The starting design is a 63-residue minibinder that lays two helices against its target, a TlpA family protein disulfide reductase from a Vulcanimicrobiota bacterium. All structures and binding effects described here are computed, not measured.

Target sequence: MPRALVIAALVFLSGCYNAPDPGKAGNGGGPGALAGAPAQSFDVRRTDGRTDSLARHRGQVVLMNLWATWCPPCREEMPALQRFARENAGKVVVLGVDQGESSAAAAAFARQFGVTFPILVDEQQQYGRAYQGIGLPTTVIVARDGRVVRGIDGALTLEQMRAAVAPALAAK

Starting binder: MNATVEELMEIYEFYSDKFIAIAHALRNSKDKKDQKFFQDLLEILRMFEYEYKELYHIYKAQQ

Folding the sequences together gives this model.
């Protein structure tokens, strides 16, 4: 038997998809999510029709979540993200950035999951090209000064979301 | 209901999870060949996302 096939089988058998621990993993997301980089911003519409962008939230800590309705781990993450947004109202701005879908699809999803944080409709995937890492969901933490704190690949638990924003909240 | 669409979606989910795990293992490697393979995996995963999205639209239209 080829040794390469045995090695590949062992890797696949031991593989598990887990979101990195936000307190211990320092890297994730795409090139625009590199820590310290000035955050790239694109004007898009919210599902309520208003114009919004990442740059409009400068001065606040932002948790930006890239997602899509077809993404199973995005759907699994959404209840925790909604709870996180409620717990941190006034301290962290949560932005849900829908990748490549219509406003109607994003709005229907938001209603289904009881989402109350802003949903930005990124039909042209401008945020996706800048920030998406290995896959969806991708989370990007942006400091009050508009610089990226970190990008994170994969679905986060509520505890992981809290840990991810803590450094940005502590900084001034 | 179309069991074939749902079965294809499950297959894409299964292999996407495997490629995602490999990508995580390679992301921080300093080996130049590993980094090239990491970038190639990202392209494959984008193609999988496209195919999965199309299957999802078919699945939703059947609901």
């Amino acid at each position: 038997m080829p040794r390469a096939l045995v090695i590949a089988a062992l890797v696949f058998l031991s593989g598990c998809y887990n979101a990195p621990d936000p307190g211990k993993a320092g890297n994730g997301g795409g090139p625009g999510a590199l820590a310290g980089a000035p955050a790239q911003s694109f004007d898009v519409r919210r599902t309520d029709g208003r114009t919004d962008s990442l740059a409009r939230h400068r001065g606040q800590v932002v948790l930006m979540n890239l997602w899509a309705t077809w993404c199973p781990p995005c759907r699994e993450e959404m209840p925790a993200l909604q709870r996180f947004a409620r717990e941190n109202a006034g301290k962290v701005v949560v932005l849900g950035v829908d990748q490549g879908e219509s406003s109607a699809a994003a709005a229907a999803f938001a209603r289904q999951f009881g989402v109350t944080f802003p949903i930005l409709v990124d039909e042209q995937q401008q945020y996706g090209r800048a920030y998406q890492g290995i896959g969806l969901p991708t989370t990007v933490i942006v400091a009050r000064d508009g610089r990226v704190v970190r990008g994170i690949d994969g679905a986060l638990t509520l505890e992981q979301m809290r840990a991810a924003v803590a450094p940005a909240l502590a900084a001034k | 209901m179309n069991a074939t669409v749902e079965e294809l979606m499950e297959i894409y989910e299964f292999y996407s999870d495997k490629f995602i795990a490999i990508a995580h293992a390679l992301r921080n490697s300093k080996d130049k060949k590993d980094q090239k393979f990491f970038q190639d995996l990202l392209e494959i995963l984008r193609m999988f996302e496209y195919e999965y999205k199309e299957l999802y639209h078919i699945y939703k239209a059947q609901q």

Binder residues I20, A23 and H24 on helix 1 and F38 and L42 on helix 2 gather around target I134, while binder R27 forms a salt bridge with target D153. Further along helix 2, E49, Y52, K53 and Y56 meet target W70. Each design edits the parent sequence, meaning the best binder so far. Residues belong to the binder unless marked as the target's.

What does I22→L + A23→T do to helix 1, where I22 has no steady partner and A23 rests on target I134?

Result: It is predicted to weaken binding greatly, and no reliable pose emerges. Threonine's branched, polar side chain may fit poorly where alanine meets the target, though the edits are not tested separately.

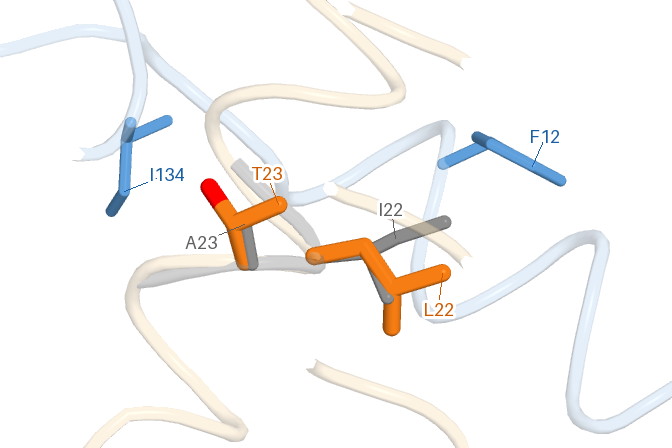
I22→L + A23→T overlaid on the parent pose, with old side chains gray, new ones orange, and target F12 and I134 blue. The close-ups each come from a single predicted structure, whose polar contacts are dashed; the text counts only contacts that most of the models share.

E13 grazes target P72, and Y56 lies against target T69 and W70. How does E13→Y + Y56→F fare?

Result: The pair is computed to be unfavorable. Y13 meets target P72 and P73, and F56 keeps the old partners. However, the pose shifts and K53 loses its hydrogen bond to the target G100 backbone, which may outweigh the added packing.

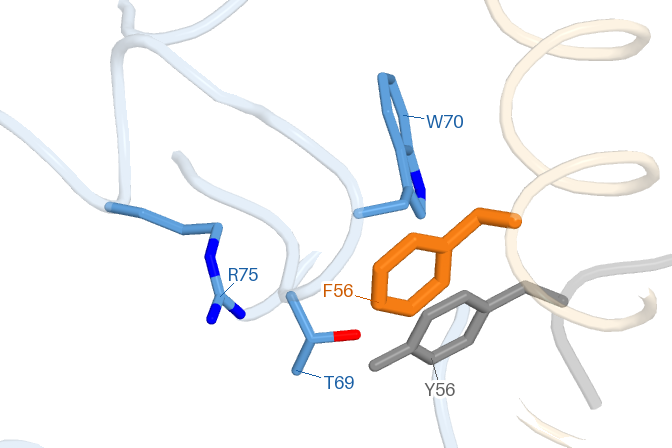
Y56→F beside target T69, W70 and R75.

What about H24→S + Y56→W, given that H24 contacts target P20, I134 and D153, and Y56 contacts target T69 and W70?

Result: Binding is predicted to weaken. S24 only brushes target I134, while W56 keeps target W70 and trades target T69 for R75. Serine is probably too short to replace histidine's packing.

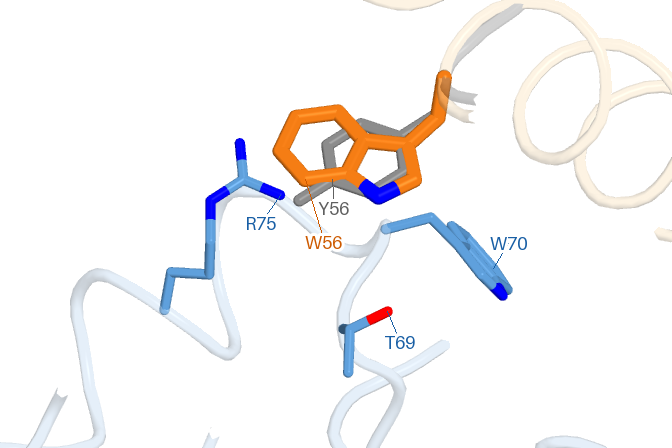
Y56→W near target T69, W70 and R75, with the parent overlaid on the new pose.

R46 hydrogen-bonds to the backbone of target G133 and I134, and Y52 sits against target W70 and P72. What follows from R46→P + Y52→E?

Result: This is computed to be highly unfavorable, with no dependable pose. Proline lacks a backbone amide hydrogen and probably disrupts helix 2, while glutamate may suit the nonpolar patch poorly.

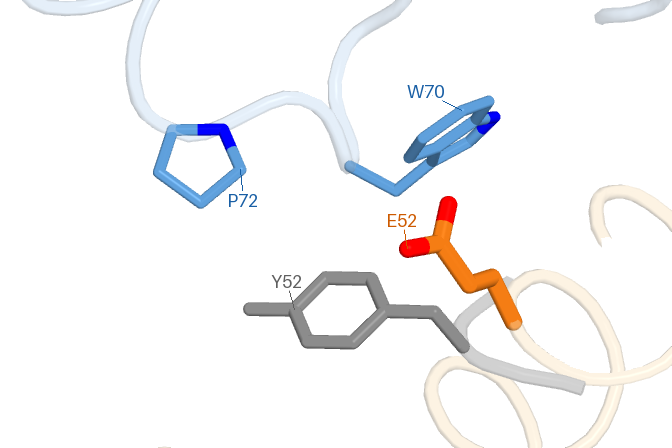
Y52→E overlaid on the parent pose near target W70 and P72.

How does R46→Q + Y52→K fare, replacing the same backbone-binding arginine and the same ring beside target W70 and P72?

Result: It is predicted to strengthen binding and becomes the parent sequence. Q46 has no steady contact, and K52 lies against target W70, plausibly through its hydrocarbon stem. The pose shifts, settling E13 on target P72 and drawing H24 off target P20. These contacts do not clearly explain the gain.

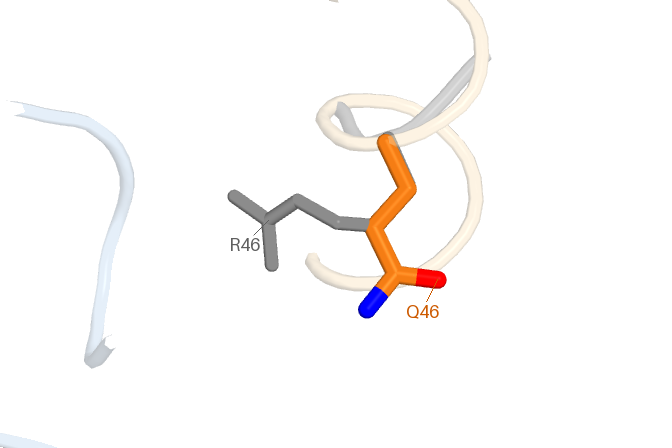
R46→Q, with the parent overlaid on the new pose and no target residue near enough to draw.

R27 touches target G28 and I134, hydrogen-bonds to the backbone of target N27 and G29, and pairs with target D153. E49 touches target W70 and hydrogen-bonds to target Q132. What does R27→Y + E49→T do?

Result: Predicted binding weakens sharply, and the binder cannot be placed reliably. Tyrosine cannot form the salt bridge, and threonine may fall short of target Q132.

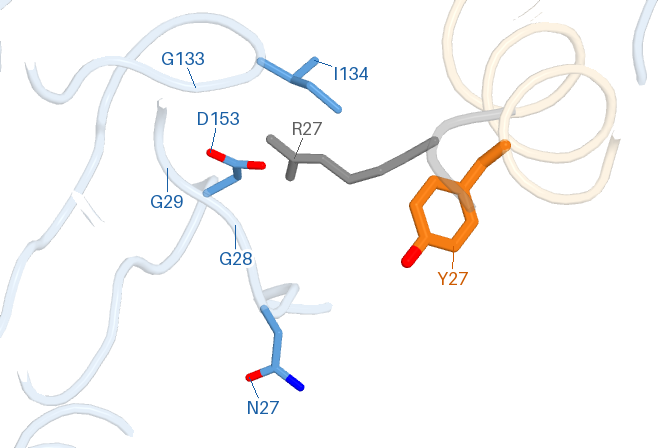
R27→Y overlaid on the parent pose near target N27, G28, G29, I134 and D153.

I20 rests on target I134, and I22 now meets target Y17. What happens with I20→R + I22→D?

Result: The edits are computed to be strongly unfavorable, leaving the pose uncertain. Both put charges at hydrophobic contacts, where shedding water is likely costly.

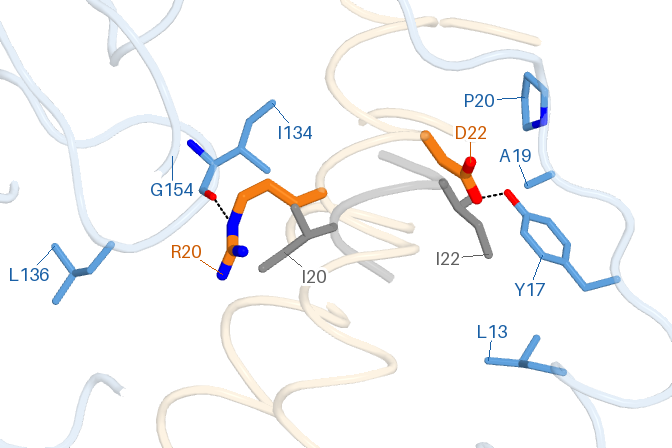
I20→R + I22→D near target Y17, P20 and I134.

On helix 2, L45 skims target I134 and E51 has no steady partner. Does L45→I + E51→D matter?

Result: It is predicted to weaken binding. I45 skims target I134 and G135, and D51 remains unengaged. In the shifted pose, F38 gains target G28 but R27 loses its hydrogen bond to the target G29 backbone, a possible source of the penalty.

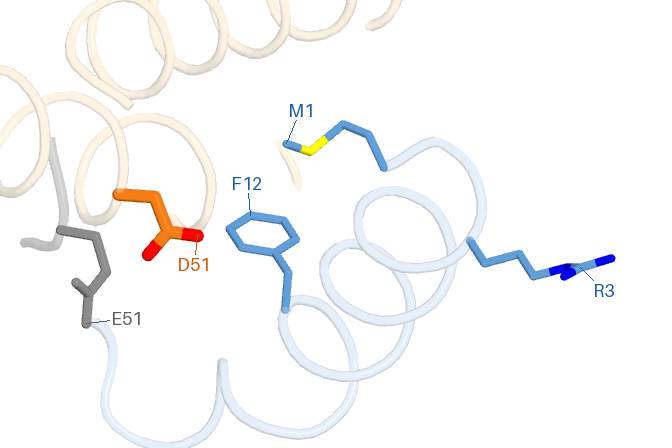
E51→D with target M1, R3 and F12.

And L45→A + L55→M, where L45 lightly touches target I134 and L55 makes no lasting contact?

Result: A large loss of binding is predicted, without a trustworthy pose. The old contacts do not explain it, though these leucines may support the binder's own fold.

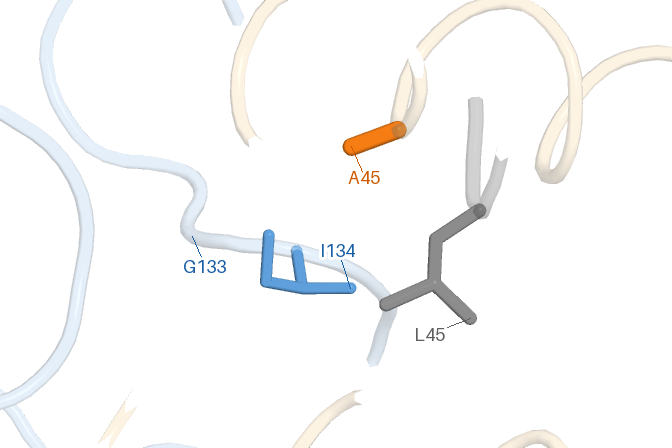
L45→A near target G133 and I134.

With I20 against target I134 and K52 against target W70, what comes of I20→F + K52→R?

Result: The combination is computed to be very unfavorable and yields no clear pose. Phenylalanine may crowd target I134, although arginine's broader tip could also contribute.

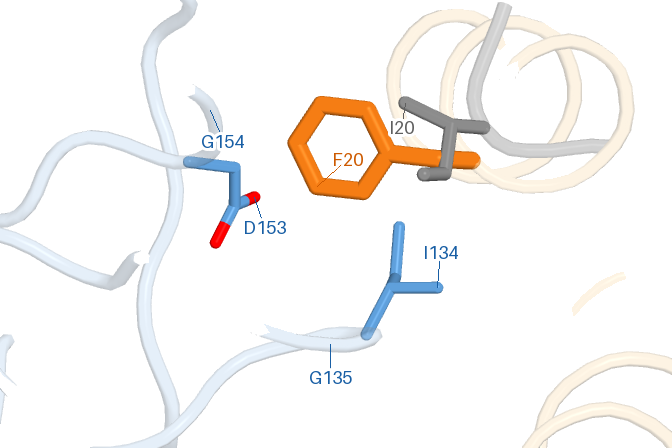
I20→F near target I134, G135, D153 and G154.

Neither D17 on helix 1 nor E51 on helix 2 contacts the target steadily. What does D17→N + E51→Y change?

Result: The pair is computed to be favorable and joins the parent sequence. The pose shifts and N17 meets target Y17, while Y51 has no steady partner. The new contact or the removal of two negative charges may help, but neither edit can be credited alone.

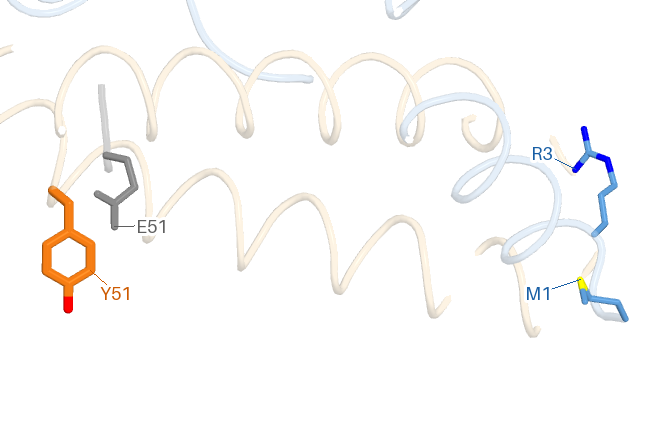
E51→Y with target M1 and R3.

A23 sits on target I134, and K52 on target W70. How does A23→I + K52→S compare?

Result: Much weaker binding is predicted, with the placement unresolved. As with threonine earlier, a branched residue may be too large at position 23, and serine probably cannot reach target W70.

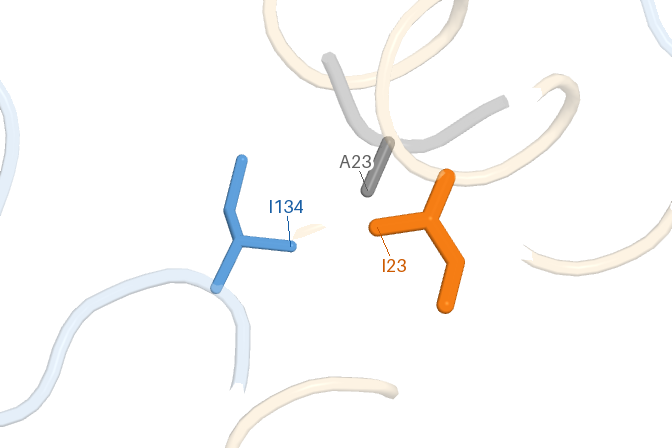
A23→I overlaid on the parent pose beside target I134.

N17 touches target Y17, and D34 forms a salt bridge with target R3. What is the effect of N17→Y + D34→Q?

Result: It is computed to be markedly unfavorable, and no convincing pose appears. Glutamine removes the charge pairing, and tyrosine may be too bulky at binder position 17.

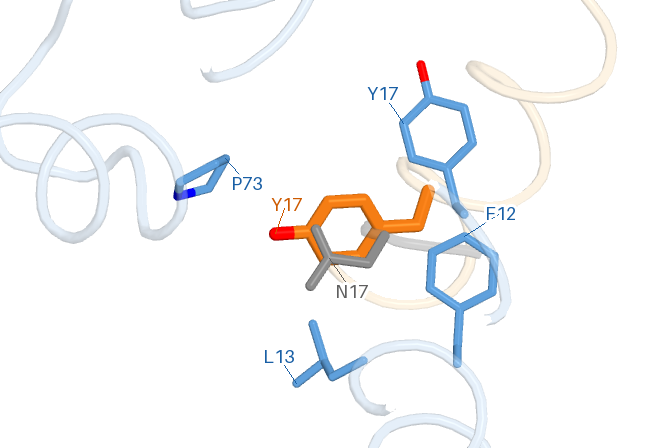
Binder N17→Y near target F12, L13, Y17 and P73.

A21 grazes target V11 and Y17, while Y56 rests on target T69 and W70. What does A21→M + Y56→W bring?

Result: Predicted binding is essentially unchanged, so the parent sequence stays. M21 lies against target V11, Y17 and N18. W56 contacts target T69, W70 and R75, with a hydrogen bond to that threonine. Added contacts do not necessarily yield a predicted gain.

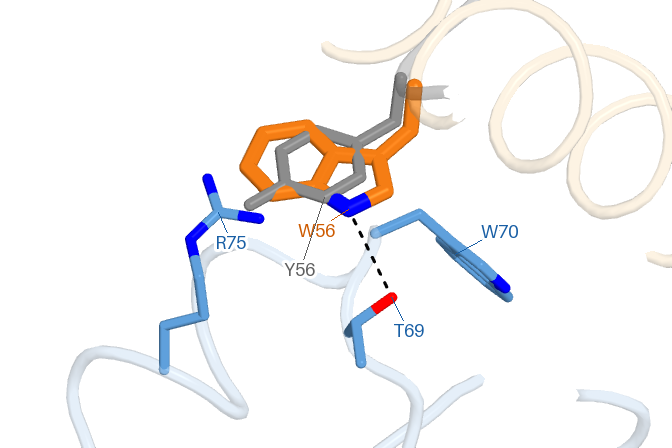
Y56→W beside target T69, W70 and R75.

E13 rests on target P72. R27 touches target G28 and I134, bonds to the target G29 backbone and pairs with target D153. What about E13→G + R27→P?

Result: These edits are predicted to weaken binding severely, leaving no credible pose. Glycine and proline both tend to destabilize helices, and losing arginine's polar contacts probably adds to the cost.

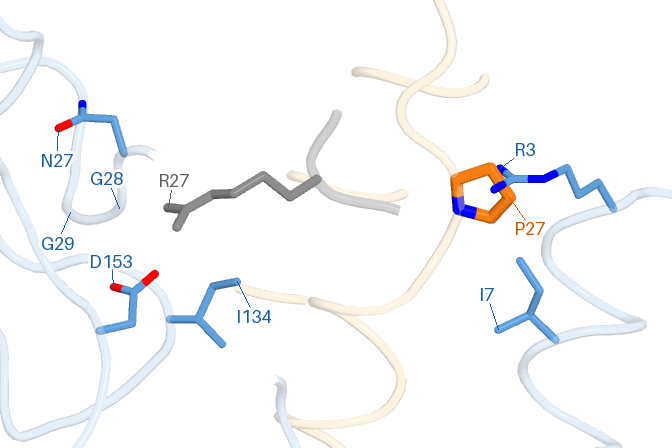
R27→P overlaid on the parent pose near target G28, G29, I134 and D153.

F38 contacts target I134, while E49 lies on target W70 and hydrogen-bonds to target Q132. How does F38→M + E49→Q fare?

Result: The computed effect is strongly unfavorable, and the binding arrangement is uncertain. Flexible methionine may replace the ring poorly, or neutral glutamine may make a poorer partner for target Q132.

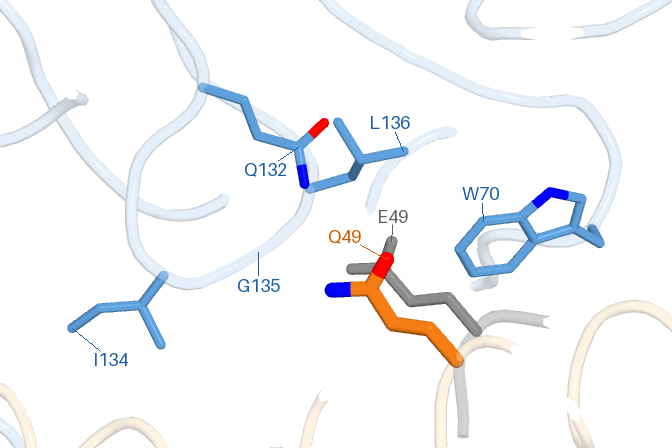
E49→Q near target W70, Q132 and I134.

The best design overall carries D17→N + R46→Q + E51→Y + Y52→K and is predicted to bind more strongly than the start, with a confidently modelled interface.

Final binder: MNATVEELMEIYEFYSNKFIAIAHALRNSKDKKDQKFFQDLLEILQMFEYYKKELYHIYKAQQ

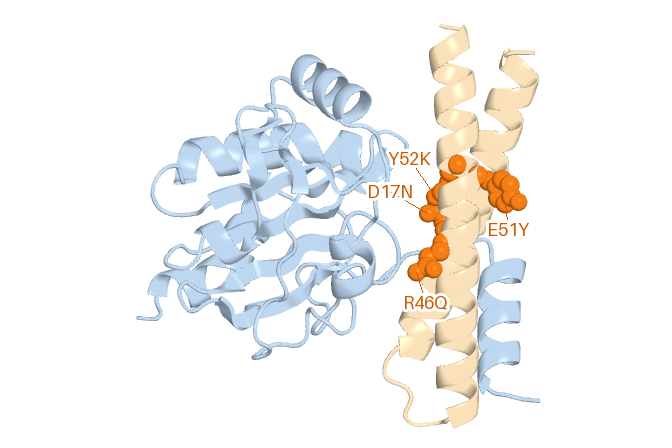
The final complex, with the target pale blue, the binder pale orange and side chains that differ from the start as orange spheres.

The predictions favor a close hydrophobic fit around target I134, made of aliphatic I20 and L42, small A23 and aromatic F38, with H24 alongside. They favor positive R27 for target D153 and the nearby target G29 backbone, and negative D34 for target R3. Around target W70, they favor E49 reaching target Q132, long lysines at 52 and 53, and an aromatic residue at 56. In the final model, Y15, N17, K18, F19, I22, L26 and F37 also cover the largely nonpolar stretch from target A4 to Y17.

Because edits come in pairs, preferences at single positions remain inferences. On that basis, the predictions favor keeping L45 and avoiding proline or glycine within the helices, charges at 20 and 22, extra bulk at 20 and 23, and the loss of R27 or E49.